The target is a RelE/ParE family toxin from a type II toxin-antitoxin system of Chitinophagaceae.

Target sequence: MTYIIVYVTTAEKELSKLPENEFIKIQNAINSLSENPFPPGHIKLEGAKEKLYRIRKGNYRIIYSVQKNIITITILKIGHRKDVYRP

Starting nanobody, numbered sequentially along the chain: QVQLVESGGGLVRPGGSLRLSCAASGSISGFFMMGWYRQAPGKQRELVARIASDGDTYYADSVKGRFTISRDNAKNAVYLQMNSLKPEDTAVYYCNALALLGGLYTYWGQGTQVTVSS

Structure prediction before any mutation:
């Protein structure tokens, strides 16, 4: 089952500013989520009202939500590990 | 399916100007991001400029104030106006486009040579 990937405006802007060498890694990670939204190394972020998940790719983290009923993954944040801990 | 075609490269003297154009062919409604990369002999490909569908731009420090990126969303085209060209701008320039439909997809052109020399 292939999930539809959508992006919030913040995540789109973060994508637009990635260094080229990080872009390919992030591209591969996102496209892999469409095939499996819960890959090895994903974690569920506790304390959020909504169910949020995180995967790590190099020095970057991708925060996303999964809505199984509409087969949709929403990419909420893409950031360097130093920046992701602070909103 | 999607092909990016660059044009506008050539030979120019230092201080001169060139305008690069890139148009997408094929059935696609638009790109979230379009941009230009360059690769000089013996060097890695580097980002020159990017422009998002909402008009937000990014420029490498080495080209700020000299290069201007723009896009025409109706034509799925991106342009690079290059002014005050220097010999270090000599490279093959590649058009790049990104689509977000169903994932994250990257498209590249074949490249156009820009040579800045006396």
């Amino acid at each position: 089952m292939t999930y539809i990937i959508v992006y919030v405006t913040t995540a789109e802007k973060e994508l637009s500013k990635l260094p080229e060498n990080e872009f390919i890694k992030i591209q591969n990670a996102i496209n892999s989520l469409s095939e499996n939204p819960f890959p090895p190394g994903h974690i569920k972020l506790e304390g959020a009202k909504e169910k949020l998940y995180r995967i790590r790719k190099g020095n970057y983290r991708i925060i996303y939500s999964v809505q199984k009923n509409i087969i949709t993954i929403t990419i909420l944040k893409i950031g360097h590990r130093k920046d992701v801990y602070r909103p | 399916q999607v092909q990016l075609v660059e044009s506008g490269g050539g030979l120019v003297r230092p201080g001169g100007s060139l305008r690069l154009s890139c148009a997408a062919s094929g059935s696609i409604s638009g790109f979230f991001m379009m941009g230009w990369y360059r690769q000089a002999p013996g060097k890695q490909r580097e980002l020159v400029a990017r422009i998002a569908s909402d008009g937000d731009t990014y420029y490498a420090d080495s080209v700020k104030g000299r290069f201007t990126i723009s896009r025409d969303n109706a034509k799925n085209a991106v342009y690079l106006q290059m002014n005050s060209l220097k010999p270090e701008d000599t490279a093959v320039y590649y058009c790049n486009a990104l689509a977000l439909l169903g994932g994250l997809y990257t498209y590249w052109g074949q490249g156009t040579q820009v040579t800045v020399s006396s």

All structures and outcomes here come from computer prediction, and none has been measured in a laboratory.

What does F32M, in the nanobody's CDR1, do to the starting design?

Result: The variant is a poorer predicted binder. Neither it nor the start settles into a reliable position on the target, so there are no contacts to explain the difference. The start remains the parent sequence.

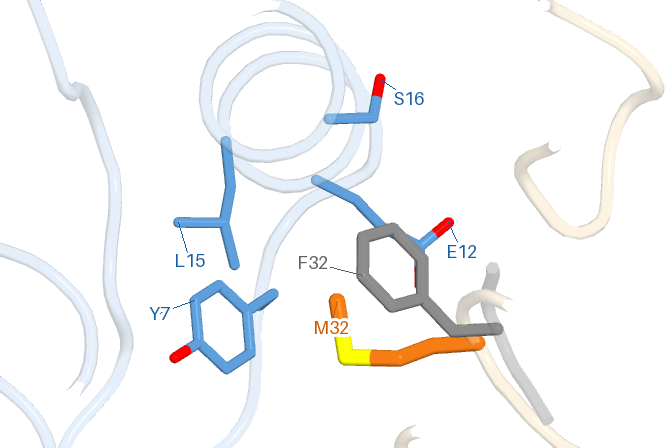
F32M near target Y7, E12, L15 and S16, with the old side chain in gray, the new one in orange and target residues in blue. These views use one predicted model apiece and draw its polar contacts as dashes; the text follows the consensus of the predictions, so the two can differ.

What if F32M is joined by G103I in CDR3?

Result: This pair makes a far better predicted binder and becomes the parent sequence. The nanobody now docks convincingly, with M32 against the target's E12 and I103 against its N31. Since F32M alone did not help, G103I makes the difference, at least alongside M32. Isoleucine may both supply a packing surface that glycine lacks and stiffen the loop.

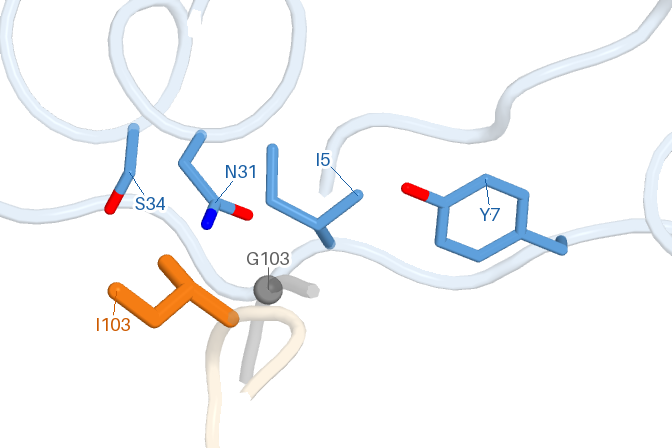
G103I with target I5, Y7, N31 and S34.

How does M32F fare together with Y58W in CDR2?

Result: It is a poorer predicted binder than the parent sequence. F32 reaches the target's Y7 and L15 as well as E12, but W58 gives up the tyrosine's contact with target K13, and the binder's D56 loses its salt bridge to that lysine. Weaker engagement of K13 may outweigh the gains, though the two edits cannot be separated.

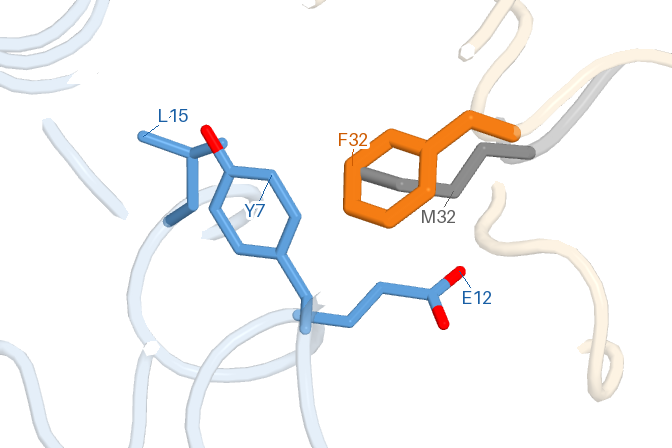
M32F with target Y7, E12 and L15.

What comes of I103Y and L104V, side by side in CDR3?

Result: A much poorer predicted binder emerges, with no dependable docking. In the parent sequence, I103 rests on the target's N31 while the backbone of L104 hydrogen bonds to target Q27 and N31. Valine has the same backbone atoms, but its branching, or the bulky tyrosine next door, could pull them out of position.

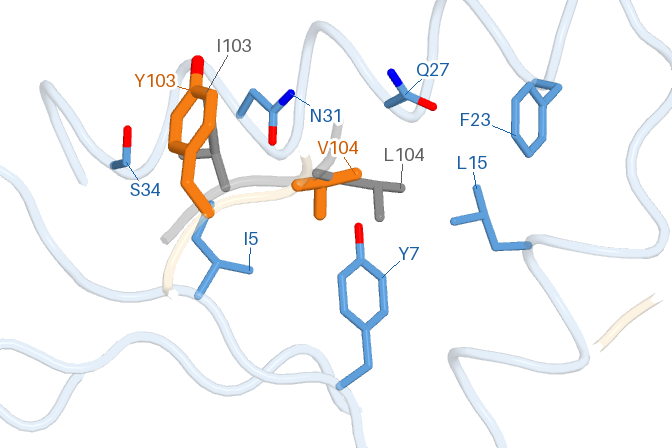
I103Y and L104V with target residues including Y7, Q27 and N31.

What happens with R50T and D56Q in CDR2, plus I103S?

Result: The variant is a far poorer predicted binder, and its placement becomes uncertain. R50 had lain against the target's S16 and bonded to its backbone, D56 had formed a salt bridge with target K13, and I103 had covered target N31. The step removes reach, charge and nonpolar surface at once, and any of these could matter.

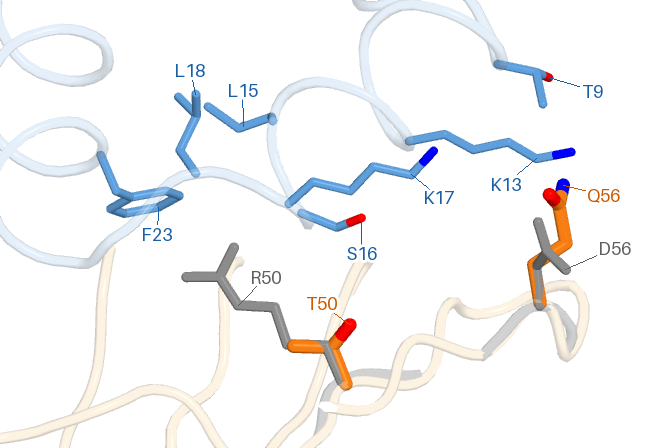
R50T and D56Q, laid onto the parent's pose, near target K13, S16 and L18.

Where do S53R in CDR2 and L98V in CDR3 lead?

Result: They lead to a much poorer predicted binder. R53 forms a salt bridge with the target's E12, where serine had no lasting contact, and the shorter V98 still meets target F23. Elsewhere, contacts both come and go, with the binder's R45 and W108 releasing target E20. These shifts do not clearly explain so large a drop, but a new salt bridge evidently guarantees nothing.

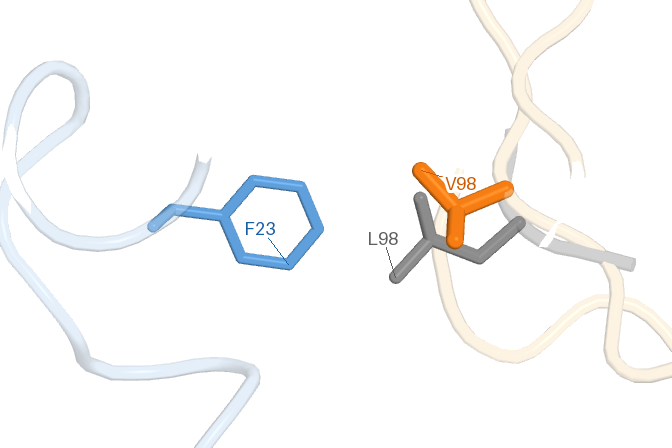
L98V with target F23.

What about three phenylalanines, through R50F, Y105F and T106F?

Result: This is a far poorer predicted binder, with no well-defined complex. Phenylalanine's side chain cannot make hydrogen bonds like those from R50 to the backbone of target S16 or from T106 to target Q27. Y105 only grazed Q27, so the other two edits are the more obvious suspects, although none is tested alone.

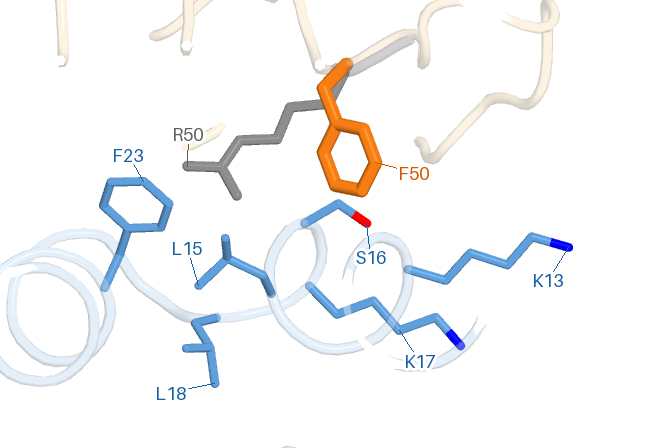
R50F, laid onto the parent's pose, near target S16, L18 and F23.

How do the CDR3 edits L100I and L104F turn out?

Result: They yield a much poorer predicted binder that no longer docks reliably. L100 had leaned on Y7, in a strand of the target, and the backbone of L104 had held target Q27 and N31. Both replacements are still hydrophobic, which suggests that shape matters in this loop as well as greasiness.

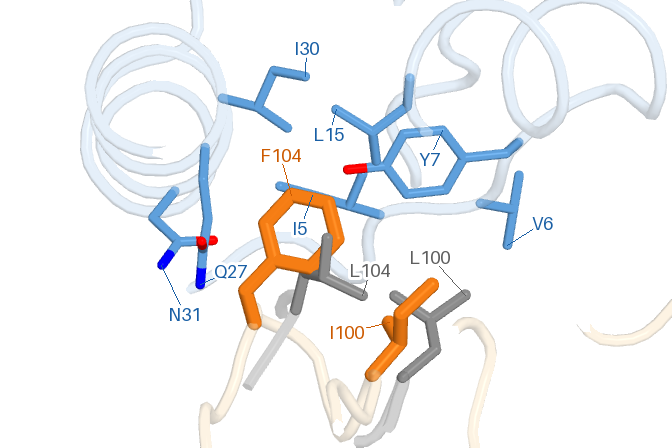
L100I and L104F with target residues including I5, Y7, Q27 and N31.

What does L100N do by itself?

Result: It gives a poorer predicted binder. The asparagine hydrogen bonds to the backbone of target I5 but abandons leucine's packing against target Y7. Although the binder's M32 now reaches Y7, the trade appears unfavorable, perhaps because a polar amide must shed water to bond and covers the aromatic ring less well.

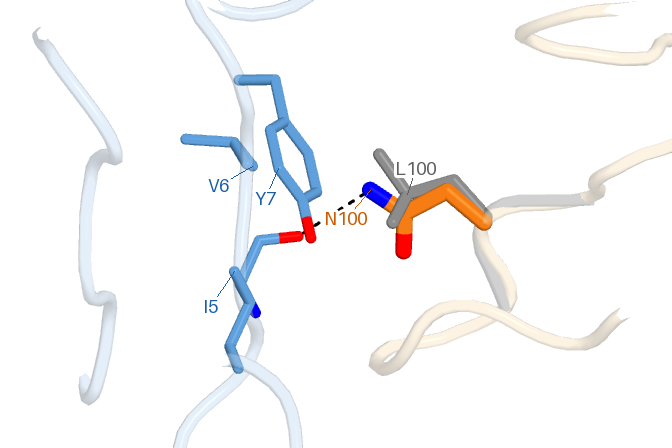
L100N with target I5, V6 and Y7.

What is the effect of M33I in CDR1?

Result: The variant is a far better predicted binder and takes over as the parent sequence. Methionine touched the target's S16, whereas isoleucine also packs against L15 in the same helix. Around it, M32 reaches target Y7, the framework's Y37 hydrogen bonds to target E20, and R50 bonds to the backbone of target L18. The binder's R45 and D56 lose salt bridges and W108 leaves E20, so the compact, branched side chain seems to seat the nanobody in a way that more than repays those losses.

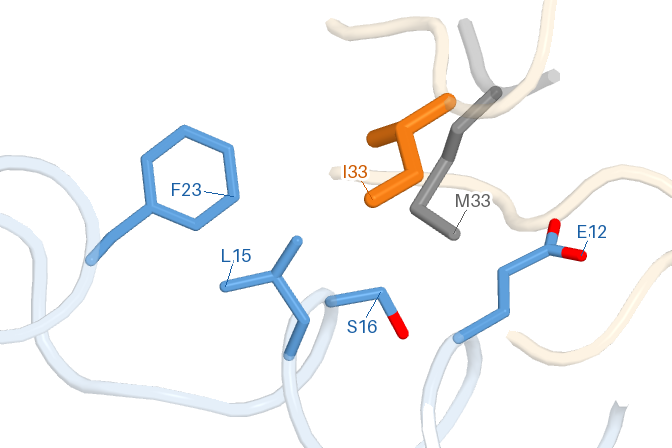
M33I with target E12, L15, S16 and F23.

How does the new parent sequence take R50G, S53V and L104H?

Result: It becomes a far poorer predicted binder, without a trustworthy position on the target. R50 had bonded to the backbone of target S16 and L18, packed against S16 and F23, and paired with the charge of E20, and glycine can do none of this. Valine also lacks the hydroxyl that S53 offered target E12, while histidine puts a polar ring where L104 met target Y7 and Q27.

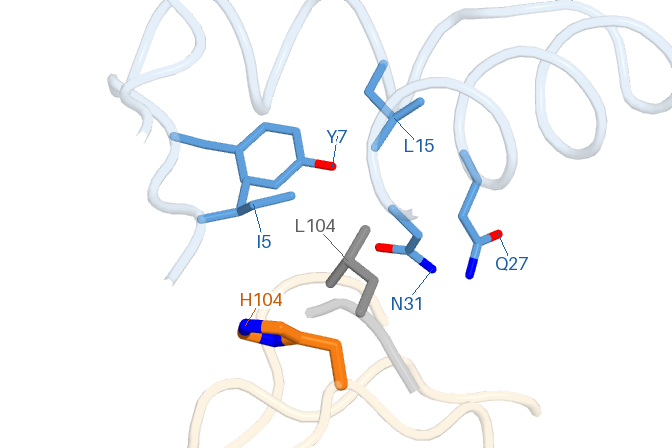
L104H, laid onto the parent's pose, near target Y7, Q27 and N31.

Does T106N, in CDR3, change anything?

Result: It is about as good a predicted binder as the parent sequence, which stays. Asparagine keeps threonine's hydrogen bond to the target's Q27, so either small polar side chain seems able to do the job.

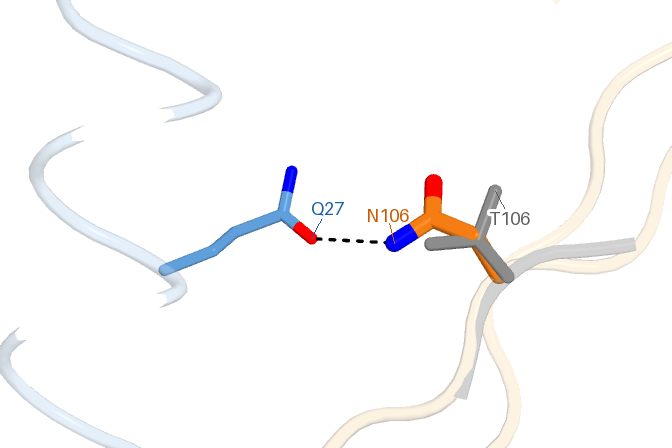
T106N with target Q27.

What follows from A52H and S53Y in CDR2, combined with L98V?

Result: A much poorer predicted binder follows. H52 hydrogen bonds to the target's E12 and touches K13, but Y53 loses serine's bonds to E12. V98 now only brushes target F23, and the binder's M32 leaves target Y7. Both steps containing L98V fare badly, hinting that leucine's reach is useful, though each also changes position 53.

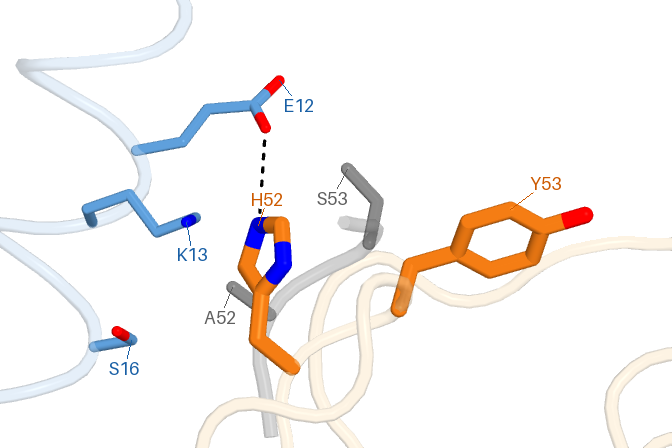
A52H and S53Y with target E12, K13 and S16.

How does R50P work out alongside L100V and I103V?

Result: The variant is a far poorer predicted binder, and it sits differently on the target. P50 now meets the target's Y85, V100 meets the target's L52, and V103 has no stable partner. Proline cannot reproduce arginine's bonds and both valines are shorter than the residues they replace, so several anchors of the earlier arrangement probably weaken together.

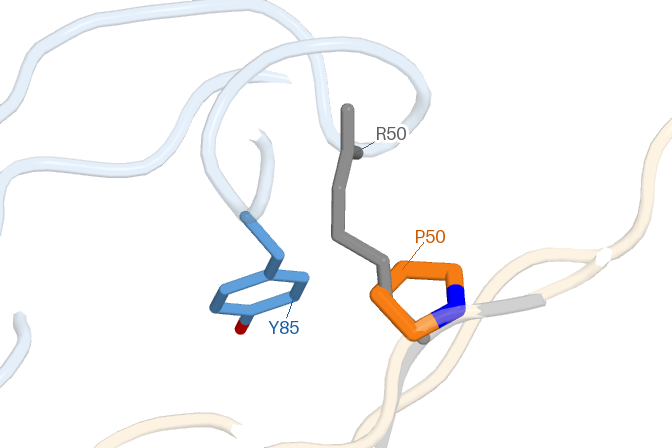
R50P near target Y85, with the old binder laid onto the new pose.

What happens when A52L accompanies L100N?

Result: The pair produces a much poorer predicted binder. L52 extends alanine's contact with target E12 to K13, while N100 again swaps packing on target Y7 for a bond to the backbone of I5. The binder also loses I33's contact with target L15 and the bonds from Y37 and R50 to target E20. L100N was already unfavorable alone, so this step says little against A52L.

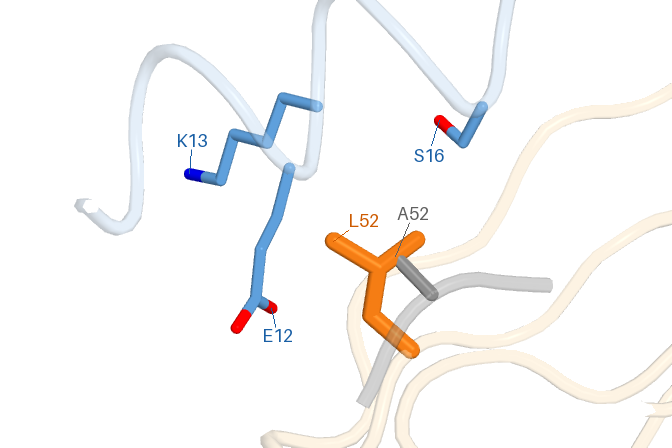
A52L with target E12, K13 and S16.

What does F31I do in CDR1?

Result: It is neither a better nor a poorer predicted binder to any clear degree, and the edit is not kept. Neither side chain stays in contact with the target, which probably explains the tolerance.

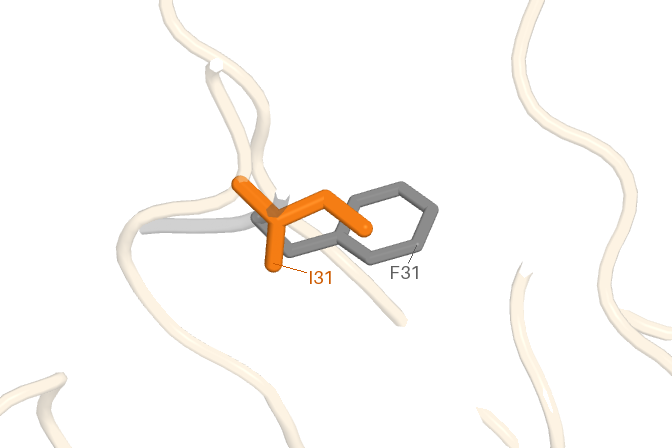
F31I, with no target residue close enough to draw.

And A52L together with T57A and Y58N, all in CDR2?

Result: This combination is a better predicted binder and becomes the parent sequence. L52 spreads across the target's E12, K13 and S16, where alanine reached only E12. N58 trades tyrosine's packing on target K17 for a hydrogen bond to S16, and A57 gives up only a faint contact with K17. The binder's S53 loses its bonds to E12, while I33 gains target F23. Fuller coverage of this helix is a plausible cause, but no single edit can take the credit.

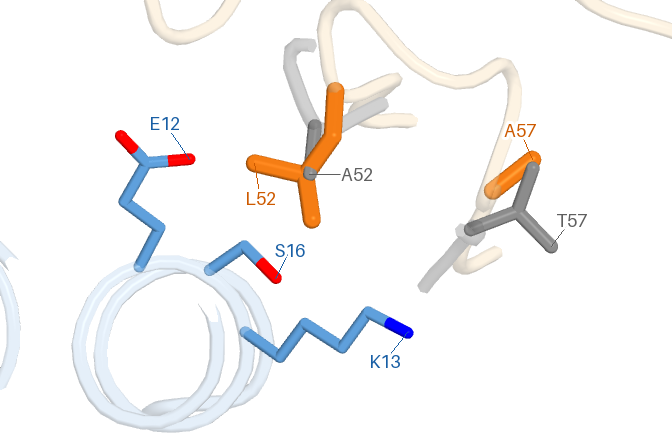
A52L and T57A with target E12, K13 and S16.

What is the outcome of Y105N in CDR3?

Result: This single edit makes a far poorer predicted binder that lacks a reliable docking position. Y105 only skims the target's Q27, so its contacts do not explain the loss. The ring may instead support the shape of CDR3, whose neighboring residues bond to the target.

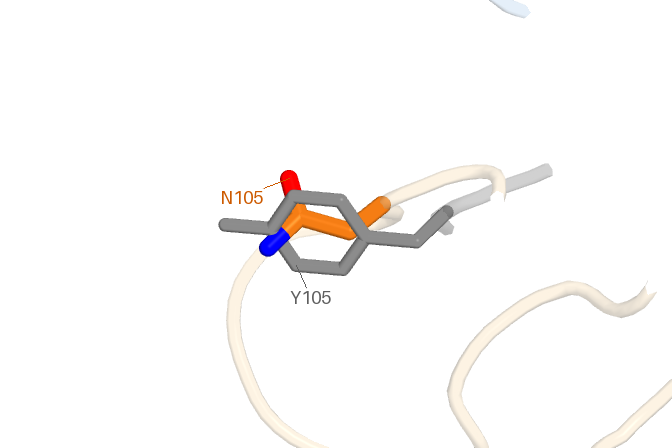
Y105N, with no target residue close enough to draw.

What do R50S and the CDR3 edit G102R bring?

Result: They bring a much poorer predicted binder. R102 keeps glycine's backbone bond to target I5 and adds contacts with target T2, I4 and S34. S50 still holds target S16, but cannot reach L18, E20 or F23 as arginine did, and the binder's Y37 loses its bond to E20. The loss of R50 is the likelier cause, since every step replacing it fares badly, although always with other edits present.

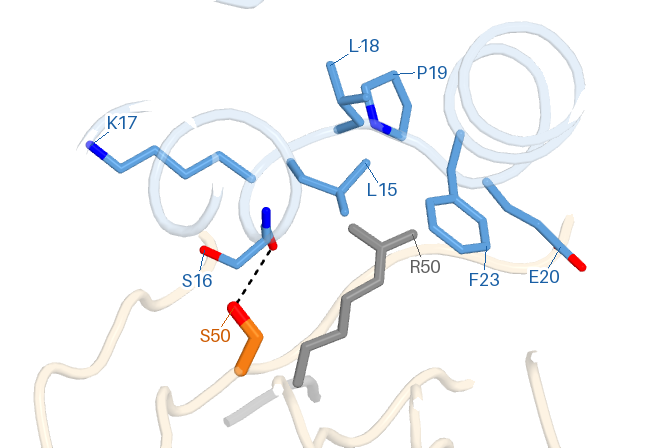
R50S with target residues including S16, L18, E20 and F23.

The best design overall carries F32M, M33I, A52L, T57A, Y58N and G103I. It is a far better predicted binder than the start, with a confidently modelled interface.

Final sequence: QVQLVESGGGLVRPGGSLRLSCAASGSISGFMIMGWYRQAPGKQRELVARILSDGDANYADSVKGRFTISRDNAKNAVYLQMNSLKPEDTAVYYCNALALLGILYTYWGQGTQVTVSS

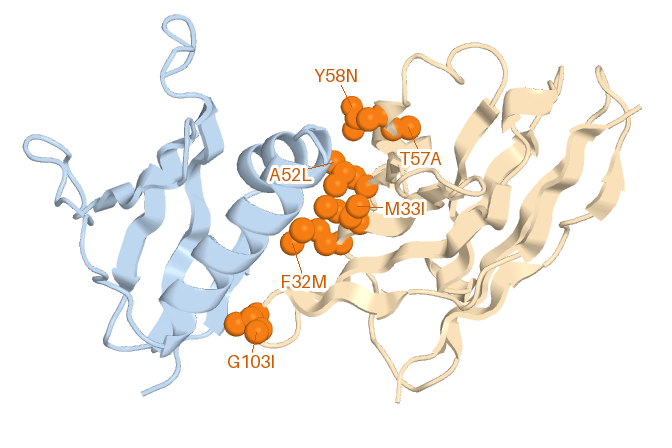
The final complex, with the target in pale blue, the binder in pale orange and side chains that differ from the start as orange spheres.

What does this target want from a binder?

Along the target's helical surface from E12 to F23, the predictions favor nonpolar side chains: M32 against Y7 and E12, I33 against L15, S16 and F23, L52 against E12, K13 and S16, and L98 against F23. Among them they favor a long, positive R50 that reaches the target's backbone and E20. Polar partners complete this side, with the binder's Y37 bonding to E20, D54 to K13 and N58 to S16.

In CDR3, they favor L100 against the target's I5 and Y7, the backbone of G102 paired with I5, I103 against N31, and L104 with its backbone bonded to Q27 and N31. Position 106 accepts threonine or asparagine as a partner for Q27, and Y105 is worth keeping despite its slight contact.

The predictions disfavor asparagine at 100 or 105, and every combination that replaces R50, L98, I103 or L104. They also caution against giving up established packing for one new hydrogen bond or salt bridge, since several variants gain such a bond and are still poorer predicted binders.